The target is large ribosomal subunit protein bL21.

Target sequence: MYAVVKVSGKQYRVEEGQSLLVDRIDAPEGERVQLEPLLWRPDDGEPVVAPEELAKVQVEAIVKAHERGPKLRILKFKPKKGYKRRTGFRAELTRLEVSKIGPRARRSSKTKKADTDGS

Starting nanobody, numbered sequentially: QVQLQESGGGLVQAGGSLRLSCAASGSISSLYQMGWYRQAPGKQRELVAVINPRITVYADSVKGRFTISRDNAKNTVYLQMDSLRPEDTAVYYCNALLRDGVLYEYWGQGTQVTVSS

Structure prediction before any mutation:
């Protein structure tokens, strides 16, 4: 199964356990965040797209790291008043790992939130 | 940072009513969704009702008996619970989602609702 989520105005197709890079968010490593679902495709059945059904869907991710993107060599080589541009422009990114996709009120193990208090 | 404070829980006879309130305070300018979840002894936490600007959703087990509403001026969500049954006995938790790139989820401390037969 998979979901399509919106993060900072961009869309991503995600599966449980998948890692993704998004624009940097204001959350520390280990923190759990929710990703806004636009579509959910369960393993069996039709895609869920209706807003009232999507309100029951959770896409949870864990902040794994804050990273910088690859150096942009071609588009950004433009010296800026003597500043050193050797490091180049690099996007500020956050790596997320999708931990759960499915109904918000679910039958799950008793340890579904065992490591919930990230800081 | 957001704090959620529930109130209105208590003991009530079957067939009775209670009204739960949850006030959100703190950095709440991006408040997207509020709702109620419950957890009965020995059970998983389950959705009861959620409300956002586009929709209102209820669990099937409470549809027609419970009504969620929101006072945007007070940043408060309410759960009117009518025709209460012993199986509605649970700790009721307020939940809020704030949108800022991702959704940031906050939980209240919970309020006990006990329905005696």
């Amino acid at each position: 199964m998979y979901a399509v989520v919106k993060v900072s105005g961009k869309q991503y197709r995600v599966e449980e356990g998948q890692s993704l890079l998004v624009d940097r968010i204001d959350a520390p490593e280990g923190e759990r965040v929710q990703l806004e679902p636009l579509l959910w495709r369960p393993d069996d059945g039709e895609p869920v797209v209706a807003p009232e059904e999507l309100a029951k869907v959770q896409v949870e991710a864990i902040v794994k790291a804050h990273e910088r993107g690859p150096k942009l060599r071609i588009l950004k080589f433009k010296p800026k008043k003597g500043y050193k541009r050797r490091t180049g422009f690099r996007a500020e990114l956050t790596r997320l790992e999708v931990s759960k996709i499915g109904p918000r009120a679910r039958r799950s193990s008793k340890t579904k939130k065992a490591d919930t208090d990230g800081s | 940072q957001v704090q959620l404070q529930e109130s209105g829980g208590g003991l009530v006879q079957a067939g009775g009513s209670l009204r739960l309130s949850c006030a959100a305070s703190g950095s709440i300018s991006s408040l997207y969704q509020m709702g109620w979840y419950r957890q009965a002894p020995g059970k998983q936490r389950e959705l009861v009702a959620v409300i956002n600007p586009r929709i209102t959703v209820y669990a099937d087990s409470v549809k027609g008996r419970f009504t969620i509403s929101r006072d945007n001026a007070k940043n408060t969500v309410y759960l009117q619970m009518d025709s209460l049954r012993p199986e509605d006995t649970a700790v009721y938790y307020c939940n809020a989602l704030l949108r800022d790139g991702v959704l940031y989820e906050y939980w209240g401390q919970g309020t006990q609702v006990t329905v005696s037969s």

All structures and outcomes here come from a prediction model rather than measurement, so real binding may differ.

## Across two loops

What does I55E/V57I/G101A do to the starting nanobody?

It is predicted to impair binding severely. Originally, I55 and V57 in CDR2 rest on target P51 and E52, while G101 in CDR3 makes a backbone hydrogen bond with target S8. The mutant has no reliable placement, and no single substitution can be blamed.

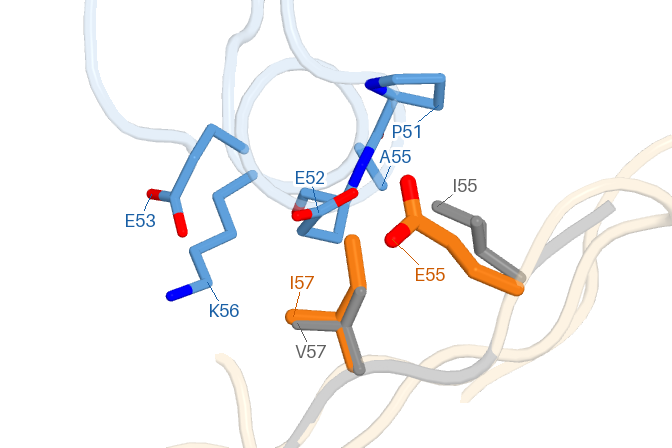
V57I and I55E are overlaid on the earlier pose near target P51 and E52, with old side chains gray, new ones orange and target residues blue. Only one of the repeated predictions is pictured each time, with dashes for its possible hydrogen bonds; the text counts only contacts that most of the models share.

## Nonpolar side chains

How does I55L/G101F/L103V fare?

Predicted binding is again greatly impaired. Binder L103 normally shares a backbone hydrogen bond with target Q34 and lies against Q34 and E36, along a strand. With this position and both 55 and 101 altered, no convincing complex forms.

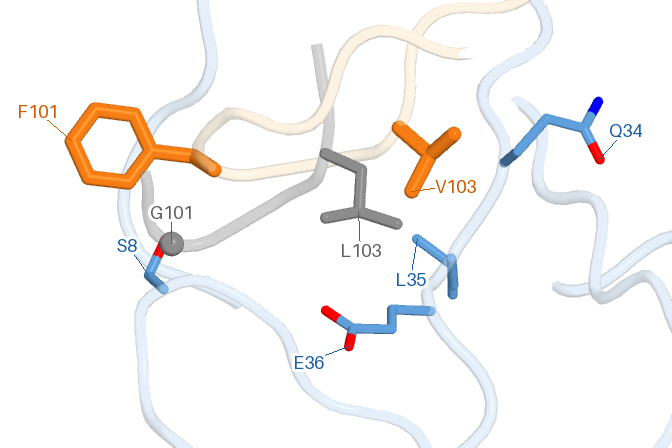
L103V and G101F are shown with target S8, Q34 and E36.

## The hydroxyl at 104

What follows from Y104F in CDR3?

This is predicted to improve binding, and it becomes the working design. Tyrosine hydrogen-bonds to the backbone of target D26 and touches D26 and V33. Phenylalanine gives up that bond and settles against target I25, A27 and V33, a nonpolar patch that probably suits a plain ring better.

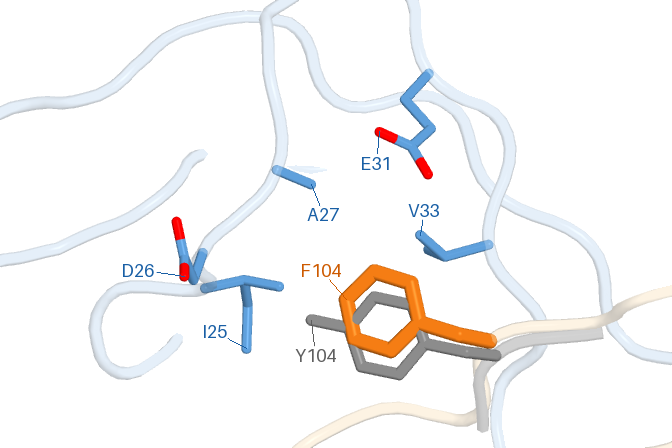
Y104F is shown with target I25, D26, A27 and V33.

## Threonine at 102

What about V102T, also in CDR3?

The model predicts that it badly impairs binding. Valine nestles against target I25, V33 and L35, whereas the mutant finds no dependable pose. Threonine is similar in shape, so the likely cost is placing a hydroxyl among hydrophobic side chains.

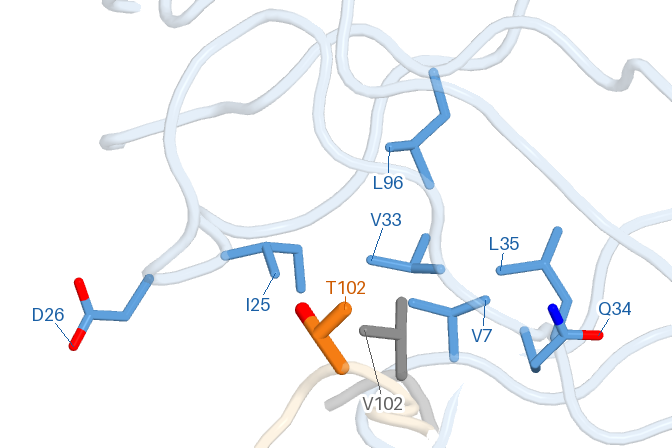
V102T is overlaid on the earlier pose beside target I25, V33 and L35.

## Charge at 105

What does E105R do in CDR3?

It is predicted to impair binding sharply, leaving no credible pose. The glutamate lies against target Q34 and forms a salt bridge with target R104. Arginine would presumably replace that attraction with repulsion.

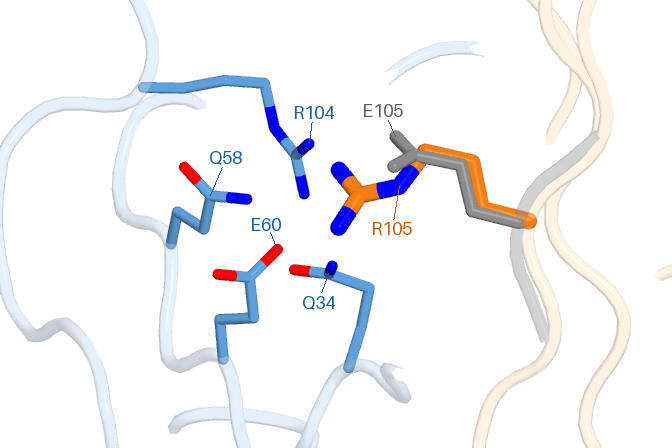
E105R is overlaid on the earlier pose near target Q34 and R104.

## Across three loops

How does S30R/I55M/F104Y compare?

Binding is predicted to be impaired. Binder position 30, in CDR1, has no lasting contact either way. M55 keeps target P51 but loses E52, and Y104 trades target I25 and A27 for its old bond to D26. The pose shifts, and binder V57 leaves target K56. Restoring tyrosine probably contributes, given the Y104F result.

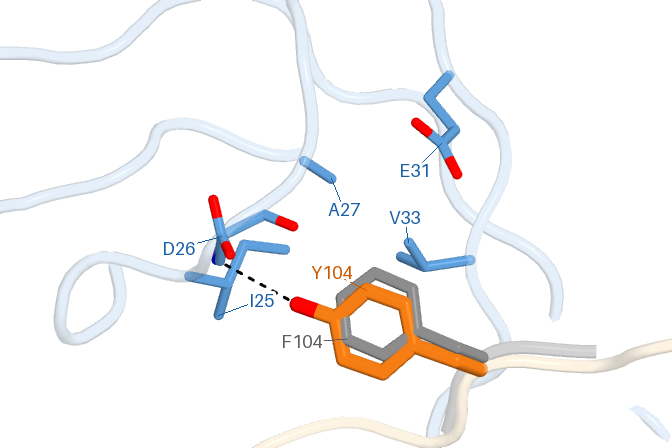
F104Y is shown with target I25, D26, A27 and V33.

## A ring at 101

What does G101F do on its own?

It is predicted to impair binding heavily. Glycine bonds to target S8 through its backbone, but phenylalanine yields no trustworthy pose. This spot may need glycine's small size or backbone flexibility, which would fit both earlier mutants that replaced it.

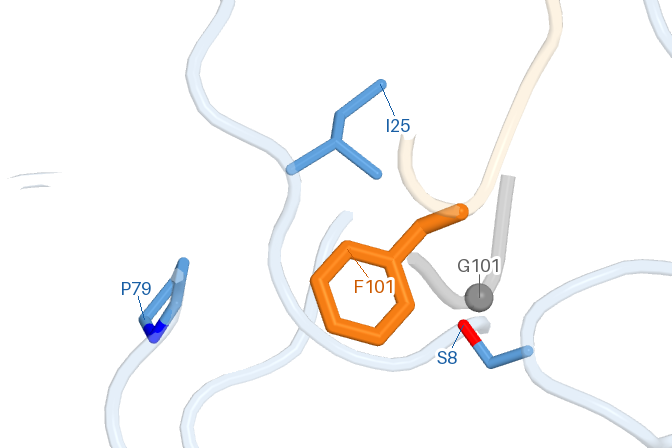
G101F is shown with target S8, I25 and P79.

## Positions 55, 98 and 100

What comes of I55F/L98I/D100G?

The mutant is predicted to improve binding and becomes the working design. F55 retains isoleucine's contacts with target P51 and E52 and adds A55, covering more of this helical surface. In CDR3, position 98 still makes no stable contact, and 100 still only grazes target I25. The ring is a plausible cause, but its effect is not isolated.

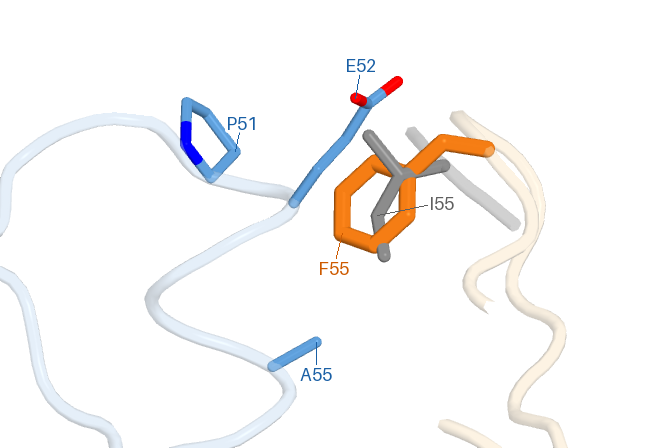
I55F is shown with target P51, E52 and A55.

## A shorter chain at 97

What happens with L97V in CDR3?

The substitution is predicted to impair binding. Leucine brushes target Q34 and R104, and valine loses even that. Elsewhere, binder Y32 stops packing against target E36, and binder F55 leaves target E52 and A55. L97 may help position its neighbours.

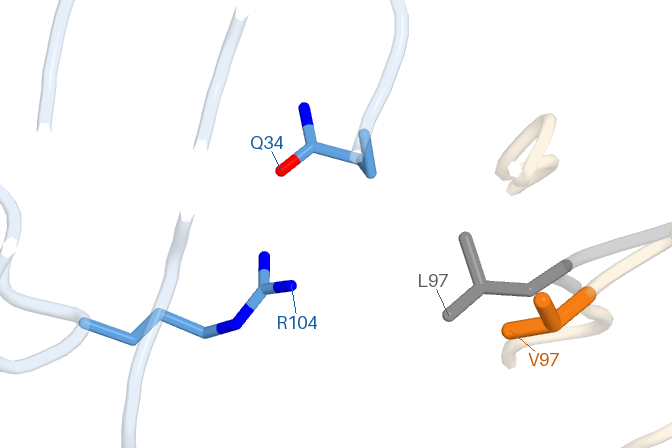
L97V is shown with target Q34 and R104.

## Positions 54, 102 and 104

How does R54I/V102W/F104Y turn out?

Predicted binding is strongly impaired. In CDR2, I54 loses arginine's faint contact with target P51. W102 touches target I25, D26 and V33 but not L35, and Y104 has no steady partner. Binder L103 picks up target L35, and binder Q33 bonds to the backbone of target A55, without compensating. Tryptophan may be too bulky here.

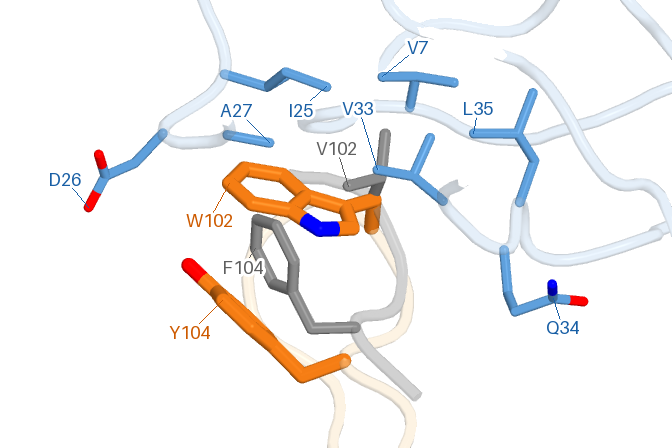
V102W and F104Y are shown with target I25, D26, V33 and L35.

## Threonine revisited

What does V102T do now that the working design carries I55F/L98I/D100G?

It is predicted to impair binding, though less drastically than before. Threonine keeps valine's contacts with target I25, V33 and L35, while binder E105 comes near the similarly charged target E60. That repulsion may add to the cost of a polar group in a hydrophobic site.

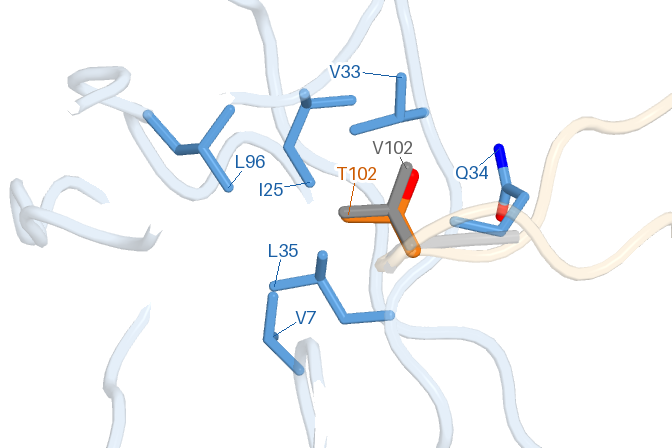
V102T is shown with target I25, V33 and L35.

## Positions 57, 100 and 104

What is the effect of V57A/G100P/F104L?

Together they are predicted to impair binding greatly. Binder A57 only skims target E52, where valine lay against E52 and K56. P100 loses the light touch on target I25, L104 just reaches target V33, and the pose moves. Smaller side chains at 57 and 104 probably leave both patches poorly covered.

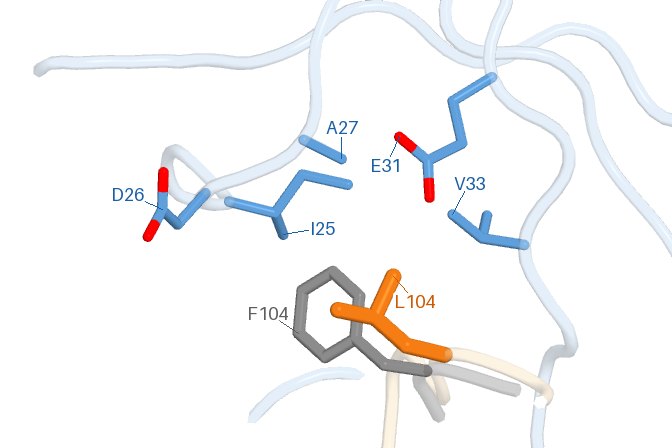
F104L is shown with target I25, A27 and V33.

## Lysine at 99

What does R99K do in CDR3?

Predicted binding is essentially unchanged, and the working design keeps arginine. Lysine preserves the salt bridge with target E36, although it also approaches the positive target K6. Either basic side chain seems adequate.

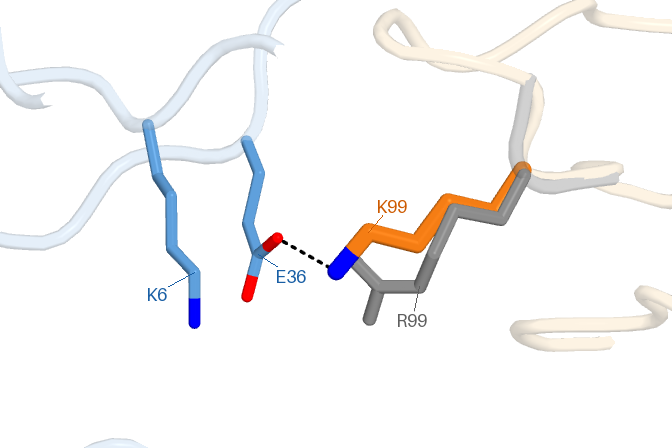
R99K is shown with target K6 and E36.

## A hydroxyl at 55

What about F55Y?

It is predicted to leave binding about the same, so phenylalanine stays. Tyrosine keeps only target P51, while binder V57 exchanges target K56 for A55 and binder Y32 stops packing against target E36. These contacts appear dispensable, so similar losses may not explain the L97V result.

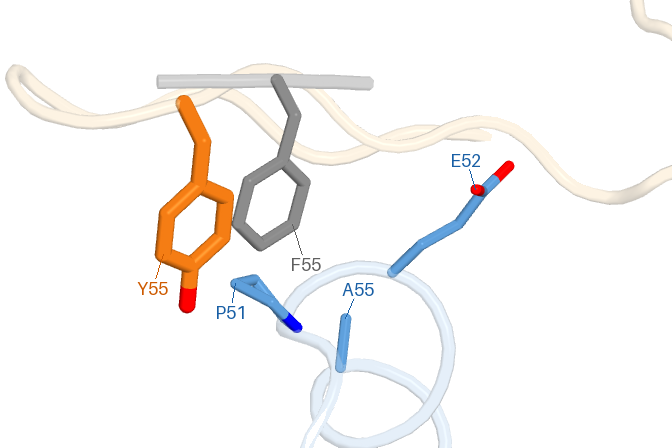
F55Y is shown with target P51, E52 and A55.

## Along CDR3

Where does L97Q/V102M/F104N lead?

It is predicted to impair binding severely, with no reliable pose. The mutant alters both binder residues that cover target I25 and V33, along with L97. Polar asparagine probably suits that patch poorly, but the three effects cannot be separated.

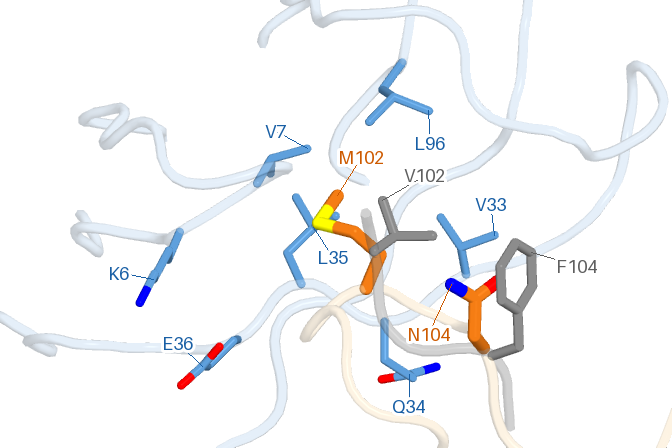
V102M and F104N are overlaid on the earlier pose near target V33 and L35.

## Rings exchanged

How does Y58W/L97F/F104L perform?

The prediction is for greatly impaired binding. Position 58, in CDR2, makes no lasting contact either way, and F97 sits more firmly against target Q34. However, L104 keeps only target V33, losing I25 and A27, and binder V57 leaves target K56. Both leucine mutants suggest that position 104 benefits from a ring.

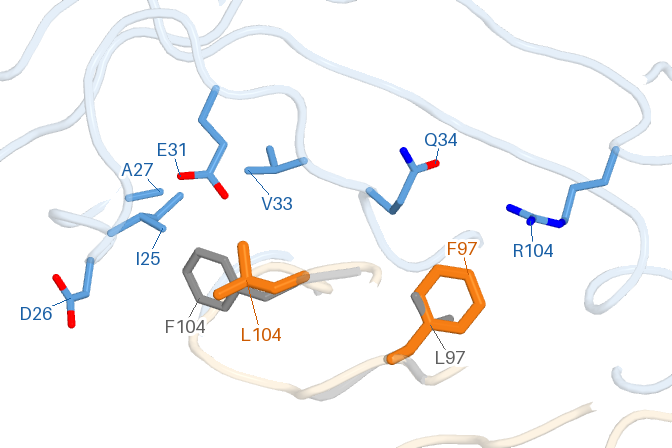
F104L and L97F are shown with target I25, A27, V33 and Q34.

## Lysine at 102

What happens with V102K?

Lysine is predicted to impair binding drastically, and no convincing pose remains. A long, charged side chain is probably a poor match for target I25, V33 and L35, where valine sits.

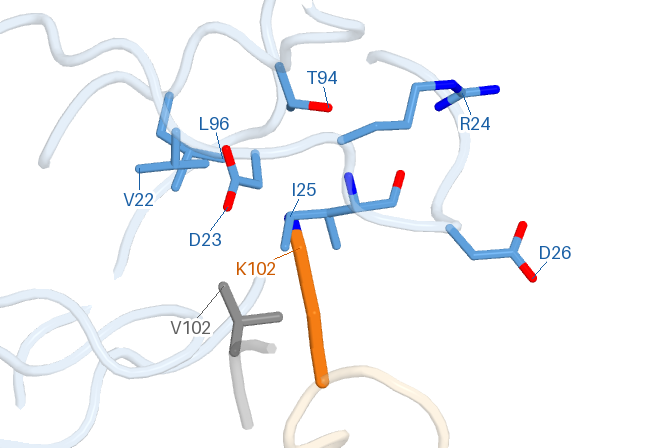
V102K is overlaid on the earlier pose near target I25, D26 and L96.

## What the target wants

The best design overall carries I55F/L98I/D100G/Y104F. It has a confidently modelled interface and is predicted to bind far better than the start.

Final sequence: QVQLQESGGGLVQAGGSLRLSCAASGSISSLYQMGWYRQAPGKQRELVAVINPRFTVYADSVKGRFTISRDNAKNTVYLQMDSLRPEDTAVYYCNALIRGGVLFEYWGQGTQVTVSS

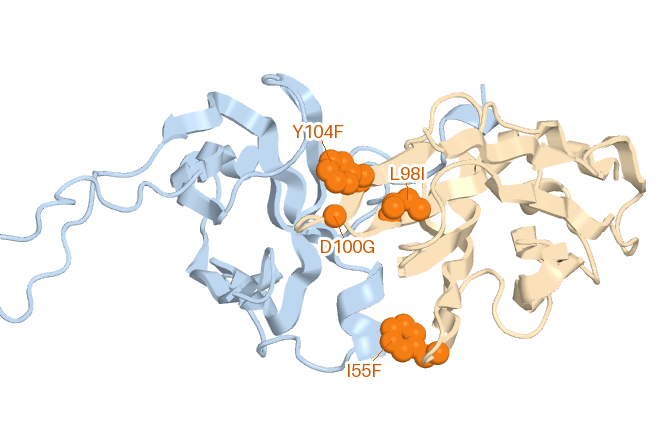
The final complex shows the target in pale blue and the binder in pale orange, with side chains that differ from the start as orange spheres.

The predictions favor a CDR3 that covers target I25, A27, V33 and L35 with a compact nonpolar valine at 102 and phenylalanine at 104. Binder G101 and L103 add backbone hydrogen bonds to target S8 and Q34. Complementary charges flank them: arginine or lysine at 99 for target E36, and glutamate at 105 for target R104. Binder Y32 and Y37 also hydrogen-bond to those two target residues, respectively.

On the target's helical surface from P51 to K56, the favored design places an aromatic ring at binder position 55, supported by V57 and framework L47.

The predictions argue against polar or charged side chains at 102, bulk at 101, a positive charge at 105 and shortening L97 to valine. At 104, tyrosine is less favored than phenylalanine, and non-aromatic residues fare poorly, though they appear only alongside other substitutions.